Target, the serine/threonine-protein kinase RsbW from Clostridia (possibly one domain of it): MNSNTVDLHIPGGESMRLVARLATVGYIASAGLTLDEAEDMKIAVAEALGAVGGERLHVQFSTADGAVEIAVVGDGKGRPREEVESEIARYVLRSLADEVEIEENGAGQIGSIRMKKRLSGGA
Starting binder, a 65-residue minibinder: SEEERREMLIYFYRILKKLEELAESTNDEEAKARIKRILKEAVAAFLAGDEEALLRIGEAIFSSS

Predicted structure:
């Protein structure tokens, strides 16, 4: 049983996004990422939490097969975002994570982001 | 305020576009690593609302050729 999976279900407000960022720091501290890899993922998750719209968010942290995966999933009930915000998210996330999956919802918002960072050495 | 956040957002976007341009213009791995470090600094400053830091970063990269 993999005990390294954590799920957060939070309101989408700024203060609760801060809680998710702190949870990210705590989760990453127990993962096998190098210092540089951990810094990359902390920044990527902070950007993803800002980019995904919704009144409620689901954030999942997991570690499997030599990689840390973090997903931010919205409920589709956020405000429409400007195209510039979406372009920022795409560039930043693809620059900091090894794999990025970004899904847009039917309202033209980023509905979910999934990010993966591979552990160096596969420990 | 929303207007201040929007102004910072637009300036941050300009920084990111310049960094993208610089990264695309080189095959030098050390230059790309430096650009990534600047990117991380800019994201951190933006998320912290540190306008002074963003202005300093922009001044440094917009003045380069």

RsbW proteins are best known as bacterial anti-sigma factors, which hold a transcription factor in check. The site used here is mostly helical. One part of it runs from the target's D36 to E47, another from V84 to L96, with R81 and E82 in a loop nearby and K117 on a strand. It mixes two characters: a greasy surface made by I43, A46, V84, I88, Y91, V92 and L96, and a strong scatter of acids, including D36, E39, D40, E82, E85 and E87.

The starting binder meets it with two helices. On helix 1, R6 pairs with the target's E82, while L9, F12, Y13 and L16 cover the greasy stretch around I88, and E20 lies against Y91. On helix 2, K36 and K40 both pair with the target's D40, and L39, V43 and L47 fill in between Y91 and A46.

Nothing here has been measured: the structures and the binding effects are all computed estimates, and only experiments could confirm them. Each mutant below is compared with the reference, meaning the best design so far, which at the outset is the starting binder.

### K40->T

Q: K40 sits on the binder's helix 2. What happens when K40->T replaces its long, charged side chain with a short, neutral one?

A: The mutant is predicted to bind much worse, so the reference stays. In the reference, K40 forms a salt bridge with the target's D40 and also lies against I43 and L96. With threonine, the model no longer places the residue reliably at the interface. The likely reason is the lost positive charge, since threonine cannot pair with an acid.

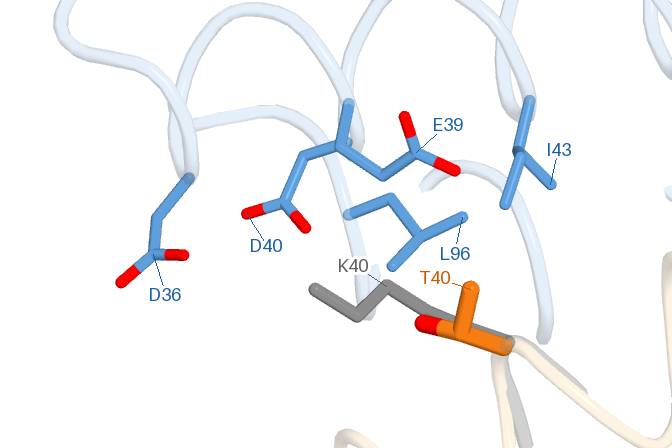
K40->T in close-up, with the old side chain in gray, the new one in orange and the target's D36, E39, D40, I43 and L96 in blue. In every panel, a dashed line is a polar contact in that particular model; the discussion ignores those that don't recur across predictions.

### F12->H + V43->I

Q: This mutant carries two swaps, F12->H on helix 1 and V43->I on helix 2. How does the pair do?

A: It is predicted to bind much worse, and the reference is unchanged. F12 rests on the target's I88, and V43 covers I43 and V92; in the mutant neither new side chain has a dependable position. Histidine is more polar than phenylalanine and so probably a poorer partner for I88, whereas isoleucine is as greasy as valine. Still, the swaps came together, so this result alone cannot divide the blame.

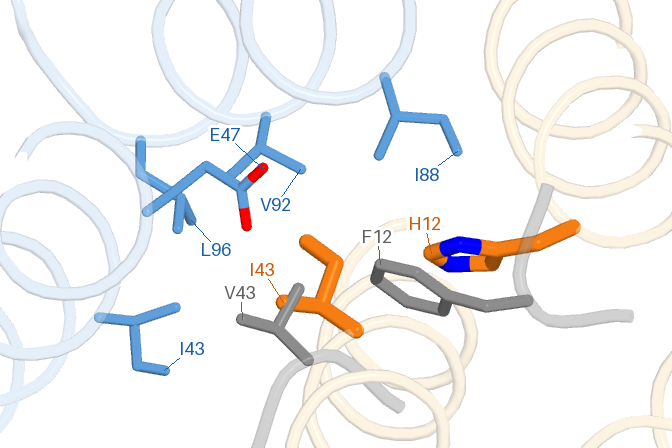
F12->H and V43->I in close-up, with the target's I43, E47, I88, V92 and L96.

### F12->D

Q: Now position 12 changes alone, with F12->D putting an acid where the aromatic ring was. Does the design tolerate it?

A: By prediction it does not: the mutant is expected to bind much worse, and the reference holds its place. F12's contact is with the target's I88, a purely greasy residue. The model finds no trustworthy placement for aspartate there. A charged side chain gains nothing from a greasy neighbor, which plausibly accounts for the loss.

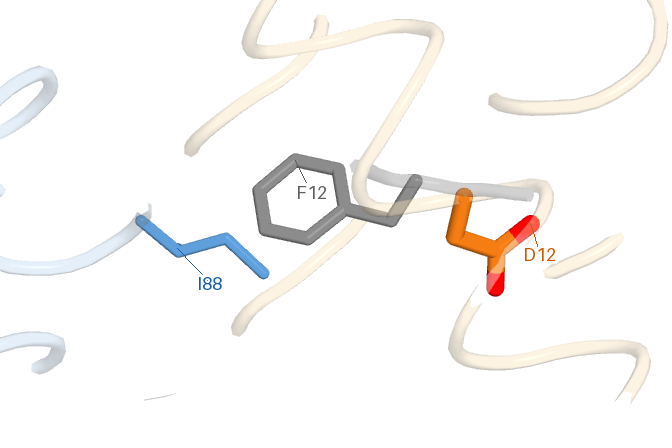
F12->D laid onto the earlier design's pose, beside the target's I88.

### E2->I + R5->L

Q: E2 and R5 are near the start of helix 1. What do E2->I and R5->L, which trade two charged residues for greasy ones, do together?

A: This mutant is predicted to bind worse, though the drop is not among the largest, and the reference remains. Neither residue has a lasting contact with the target before the change, and neither gains one after it. The contacts therefore don't explain the result, and nothing here shows which swap matters more.

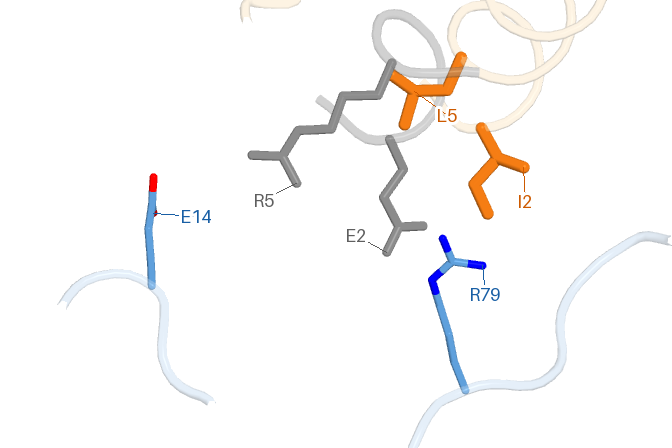
E2->I and R5->L in close-up, with the target's E14 and R79.

### L9->A

Q: L9 is on helix 1, facing the target. What does trimming it with L9->A do?

A: The mutant is predicted to bind worse, so the reference is kept. Leucine lies against the target's E85 and I88, and the model cannot settle the alanine that replaces it. Alanine is still nonpolar but much smaller, so the probable cost is lost greasy contact.

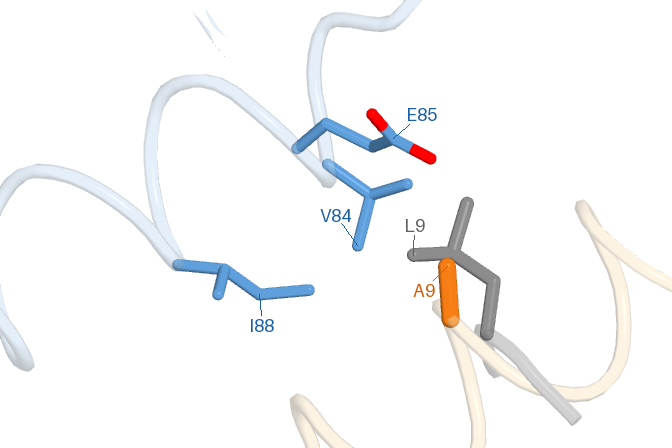
L9->A in close-up, with the target's V84, E85 and I88.

### E20->S

Q: E20 sits near the far end of helix 1. How does the binder fare when E20->S removes its charge and shortens it?

A: It is predicted to bind about as well as the reference, which stays in place. Both the old glutamate and the new serine touch the target's Y91. Elsewhere, the binder's Y13 loses its hydrogen bond to E87 but picks up Y91, while K36 and L39 reach L96. Keeping the Y91 contact may be why so little changes.

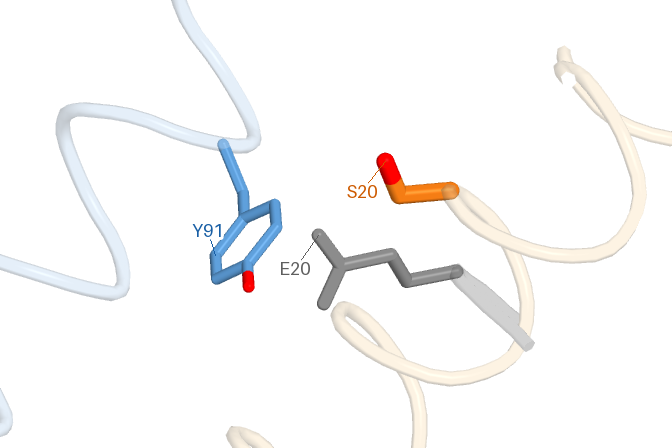
E20->S in close-up, with the target's Y91.

### L16->Y

Q: L16 is in the middle of helix 1. Can L16->Y, a larger aromatic side chain, take over its role?

A: The prediction says no: this mutant is expected to bind much worse, and the reference stands. L16 covers the target's I88, Y91 and V92 at once. Tyrosine has no reliable placement in the model. It is bulkier than leucine and carries a polar hydroxyl, so it probably fits poorly in a spot already filled by leucine.

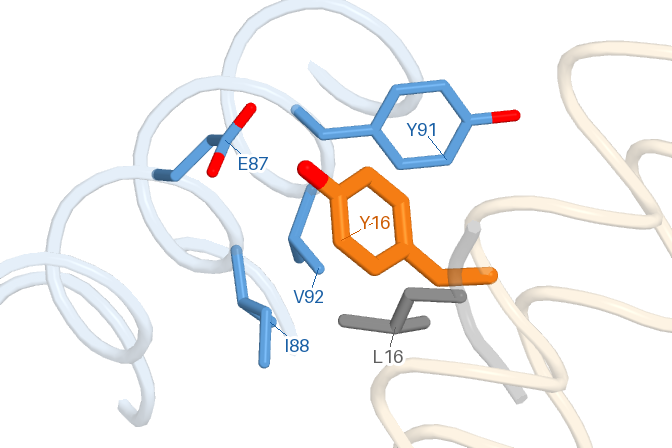
L16->Y in close-up, with the target's E87, I88, Y91 and V92.

### V43->L

Q: V43 is on helix 2. What does V43->L, a slightly larger greasy side chain, change?

A: Almost nothing in predicted binding, which comes out level with the reference, so the reference is retained. Valine sits against the target's I43 and V92. Leucine meets both only lightly, along with E47. Meanwhile the binder's K36 gains L96, and Y13 loses its hydrogen bond to E87. The two side chains are similarly greasy, which fits the small effect.

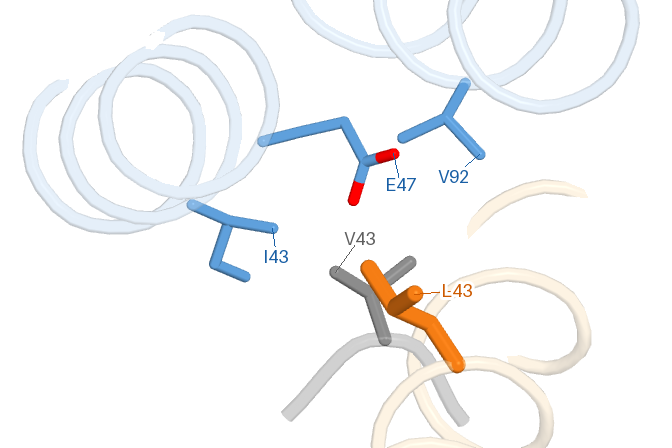
V43->L in close-up, with the target's I43, E47 and V92.

### E2->K + L39->F

Q: Here E2->K reverses a charge on helix 1 while L39->F puts an aromatic ring on helix 2. Where does that leave the mutant?

A: Behind the reference, which is kept: it is predicted to bind worse. Position 2 touches nothing on the target either way. At position 39, leucine's contact with Y91 gives way to phenylalanine contacts with V92, S95 and L96. The binder's R5 now pairs with E85, but L16 gives up Y91 and V92. A larger ring may be displacing L16, although the two swaps were not tested apart.

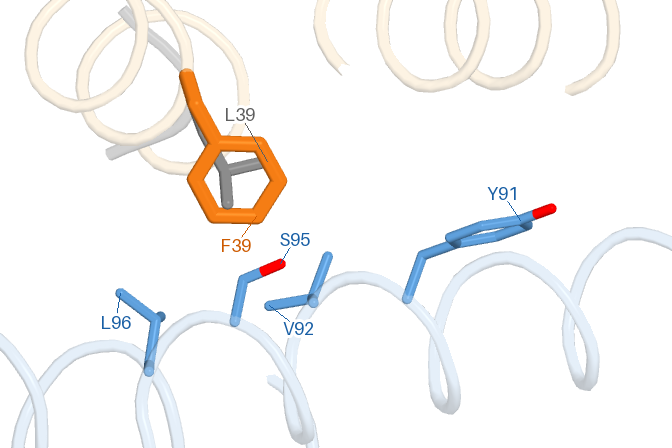
L39->F, from the mutant that also carries E2->K, with the target's Y91, V92, S95 and L96.

### Y13->E + L47->D

Q: Both swaps introduce acids, Y13->E on helix 1 and L47->D on helix 2. How does the target receive them?

A: Badly, according to the model: the mutant is predicted to bind much worse, and the reference is untouched. Y13 lies against the target's V84, E87 and I88 and hydrogen-bonds to E87, while L47 covers A46. Neither acid finds a credible position. Negative charge is a poor match for greasy contacts, and near E87 it should also be repelled. Which swap costs more is unknown.

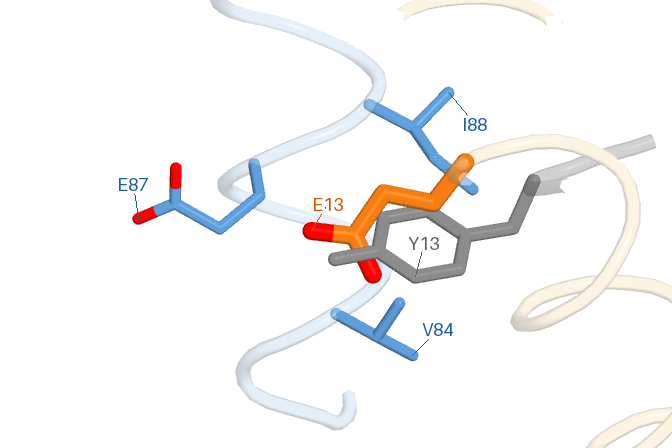
Y13->E, from the mutant that also carries L47->D, with the target's V84, E87 and I88.

### E2->Q + K40->L

Q: E2->Q neutralizes a residue that has no steady contact, and K40->L turns a lysine greasy. Can leucine serve at position 40?

A: The pair is predicted to bind much worse, leaving the reference as it was. K40's salt bridge with the target's D40 is gone, and the model places neither new residue with confidence. Leucine could in principle suit I43 and L96, but it has no charge for D40. Position 40 is the likelier culprit, given what K40->T did alone, though the pair itself doesn't prove it.

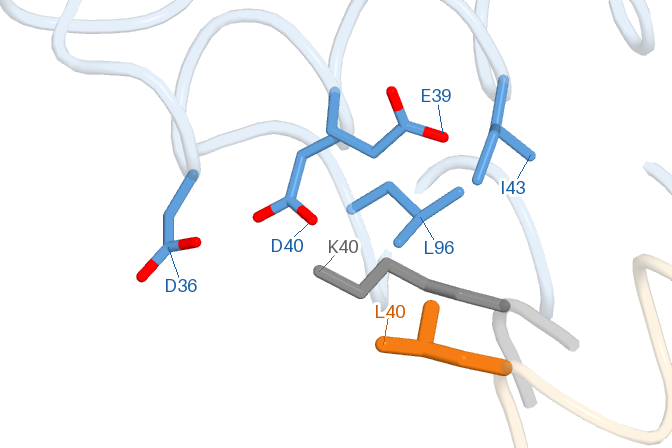
K40->L, from the mutant that also carries E2->Q, with the target's D36, E39, D40, I43 and L96.

### R5->K + K36->T

Q: R5->K keeps a positive charge on helix 1, whereas K36->T removes one from helix 2. What is the combined effect?

A: The mutant is predicted to bind much worse, and the reference carries on. R5 has no steady partner on the target, but K36 pairs with D40, despite the similar charge of K117 nearby. Neither replacement is placed reliably. Losing the charge opposite D40 is the more plausible cause, but the two swaps cannot be separated here.

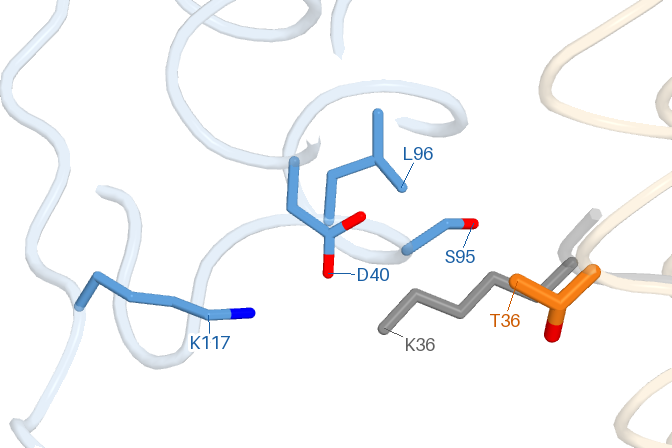
K36->T, from the mutant that also carries R5->K, with the target's D40, S95, L96 and K117.

### L9->I

Q: Position 9 again, this time with L9->I, which alters the shape of the side chain but not its size. Does that matter?

A: Very little: the mutant is predicted to bind about as well as the reference, which stays. Isoleucine keeps leucine's contact with the target's E85, though the one with I88 is no longer seen. Equal bulk and greasiness probably explain why this swap is easier to absorb than L9->A.

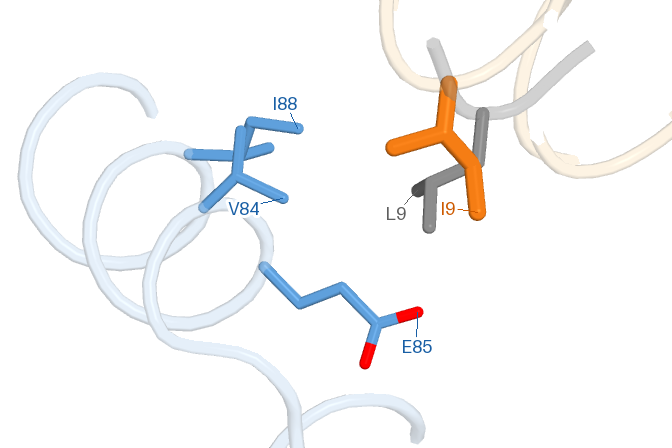
L9->I in close-up, with the target's V84, E85 and I88.

### K40->I

Q: K40->I tests another greasy side chain at position 40, with no other change. How does it do?

A: It is predicted to bind much worse, so the reference is kept. Once more the salt bridge with the target's D40 disappears, and the model is unsure where the new side chain goes. Threonine, leucine and isoleucine differ in size and polarity, but all lack lysine's charge, the likely common cause.

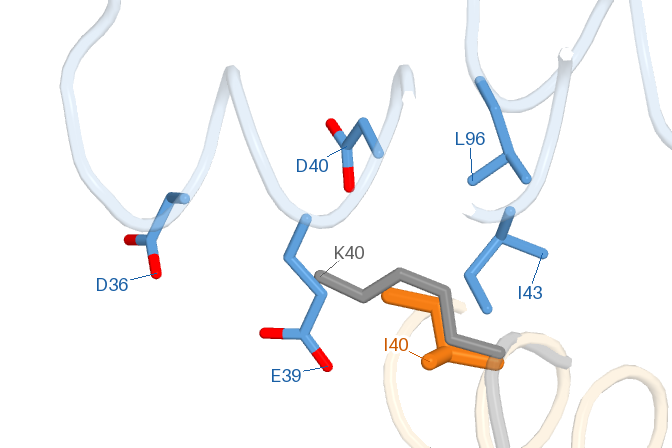
K40->I in close-up, with the target's D36, E39, D40, I43 and L96.

### Y13->L

Q: Y13->L gives up an aromatic ring and a hydroxyl on helix 1 for a plain greasy side chain. What follows?

A: The mutant is predicted to bind better and becomes the new reference. The hydrogen bond to the target's E87 is lost, but L13 still lies against V84, E87 and I88 and adds Y91. Around it, the binder's R5 pairs with E85, K17 touches Y91 and L39 reaches S95. A greasy side chain probably suits this mostly greasy patch better than one with a polar hydroxyl.

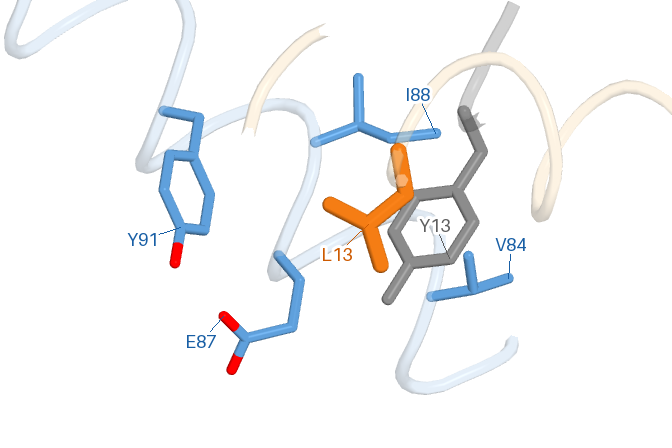
Y13->L in close-up, with the target's V84, E87, I88 and Y91.

### V43->A + F46->N

Q: On top of L13, two helix 2 residues change: V43->A trims a side chain, and F46->N makes a greasy one polar. Does the design gain or lose?

A: It gains: the mutant is predicted to bind better than the reference and replaces it. A43 only grazes the target's I43 and E47, and V92 is no longer touched. Position 46 makes slight contact with E47 before and after. K36 adds L96. These contacts don't clearly explain the improvement, and the swaps were not separated.

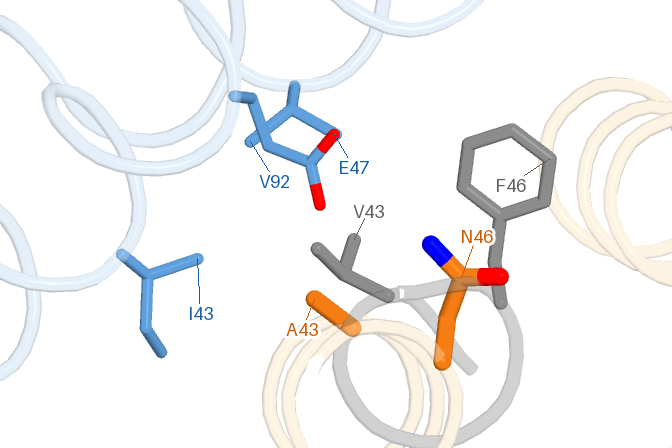
V43->A and F46->N in close-up, with the target's I43, E47 and V92.

### The final design

The last mutant is the best overall, carrying Y13->L, V43->A and F46->N, and it is predicted to bind far better than the starting binder.

Final binder: SEEERREMLIYFLRILKKLEELAESTNDEEAKARIKRILKEAAAANLAGDEEALLRIGEAIFSSS

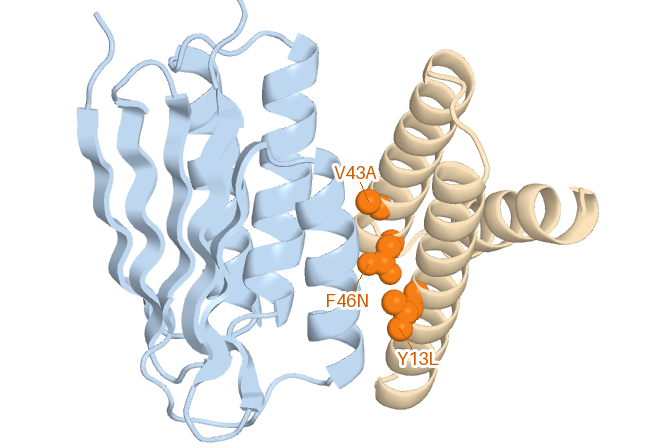
The whole final complex, with the target in pale blue, the binder in pale orange and the side chains that differ from the start as orange spheres.

### What this target wants

The predictions favor a greasy face on helix 1, set against the target's V84, I88, Y91 and V92. Position 9 wants leucine or isoleucine rather than alanine. Position 12 is best left as phenylalanine, and an acid there should be avoided. Position 13 prefers leucine to tyrosine, and position 16 wants leucine, not tyrosine.

Helix 2 needs positive charge facing the target's acids. K40 is the clearest case: every neutral replacement is predicted to be much worse, and in the final model it pairs with D36, E39 and D40. K36 probably matters for the same reason, but it was only tested alongside R5->K.

Other positions are looser or less certain. Serine is tolerated at position 20, and leucine at 43. Alanine at 43 and asparagine at 46 help as a pair, with the credit unshared. Leucine looks the safer choice at 39 and 47, although both were changed only in company. Finally, residues 2 and 5 deserve some care: making both greasy is predicted to hurt, for reasons the contacts don't show.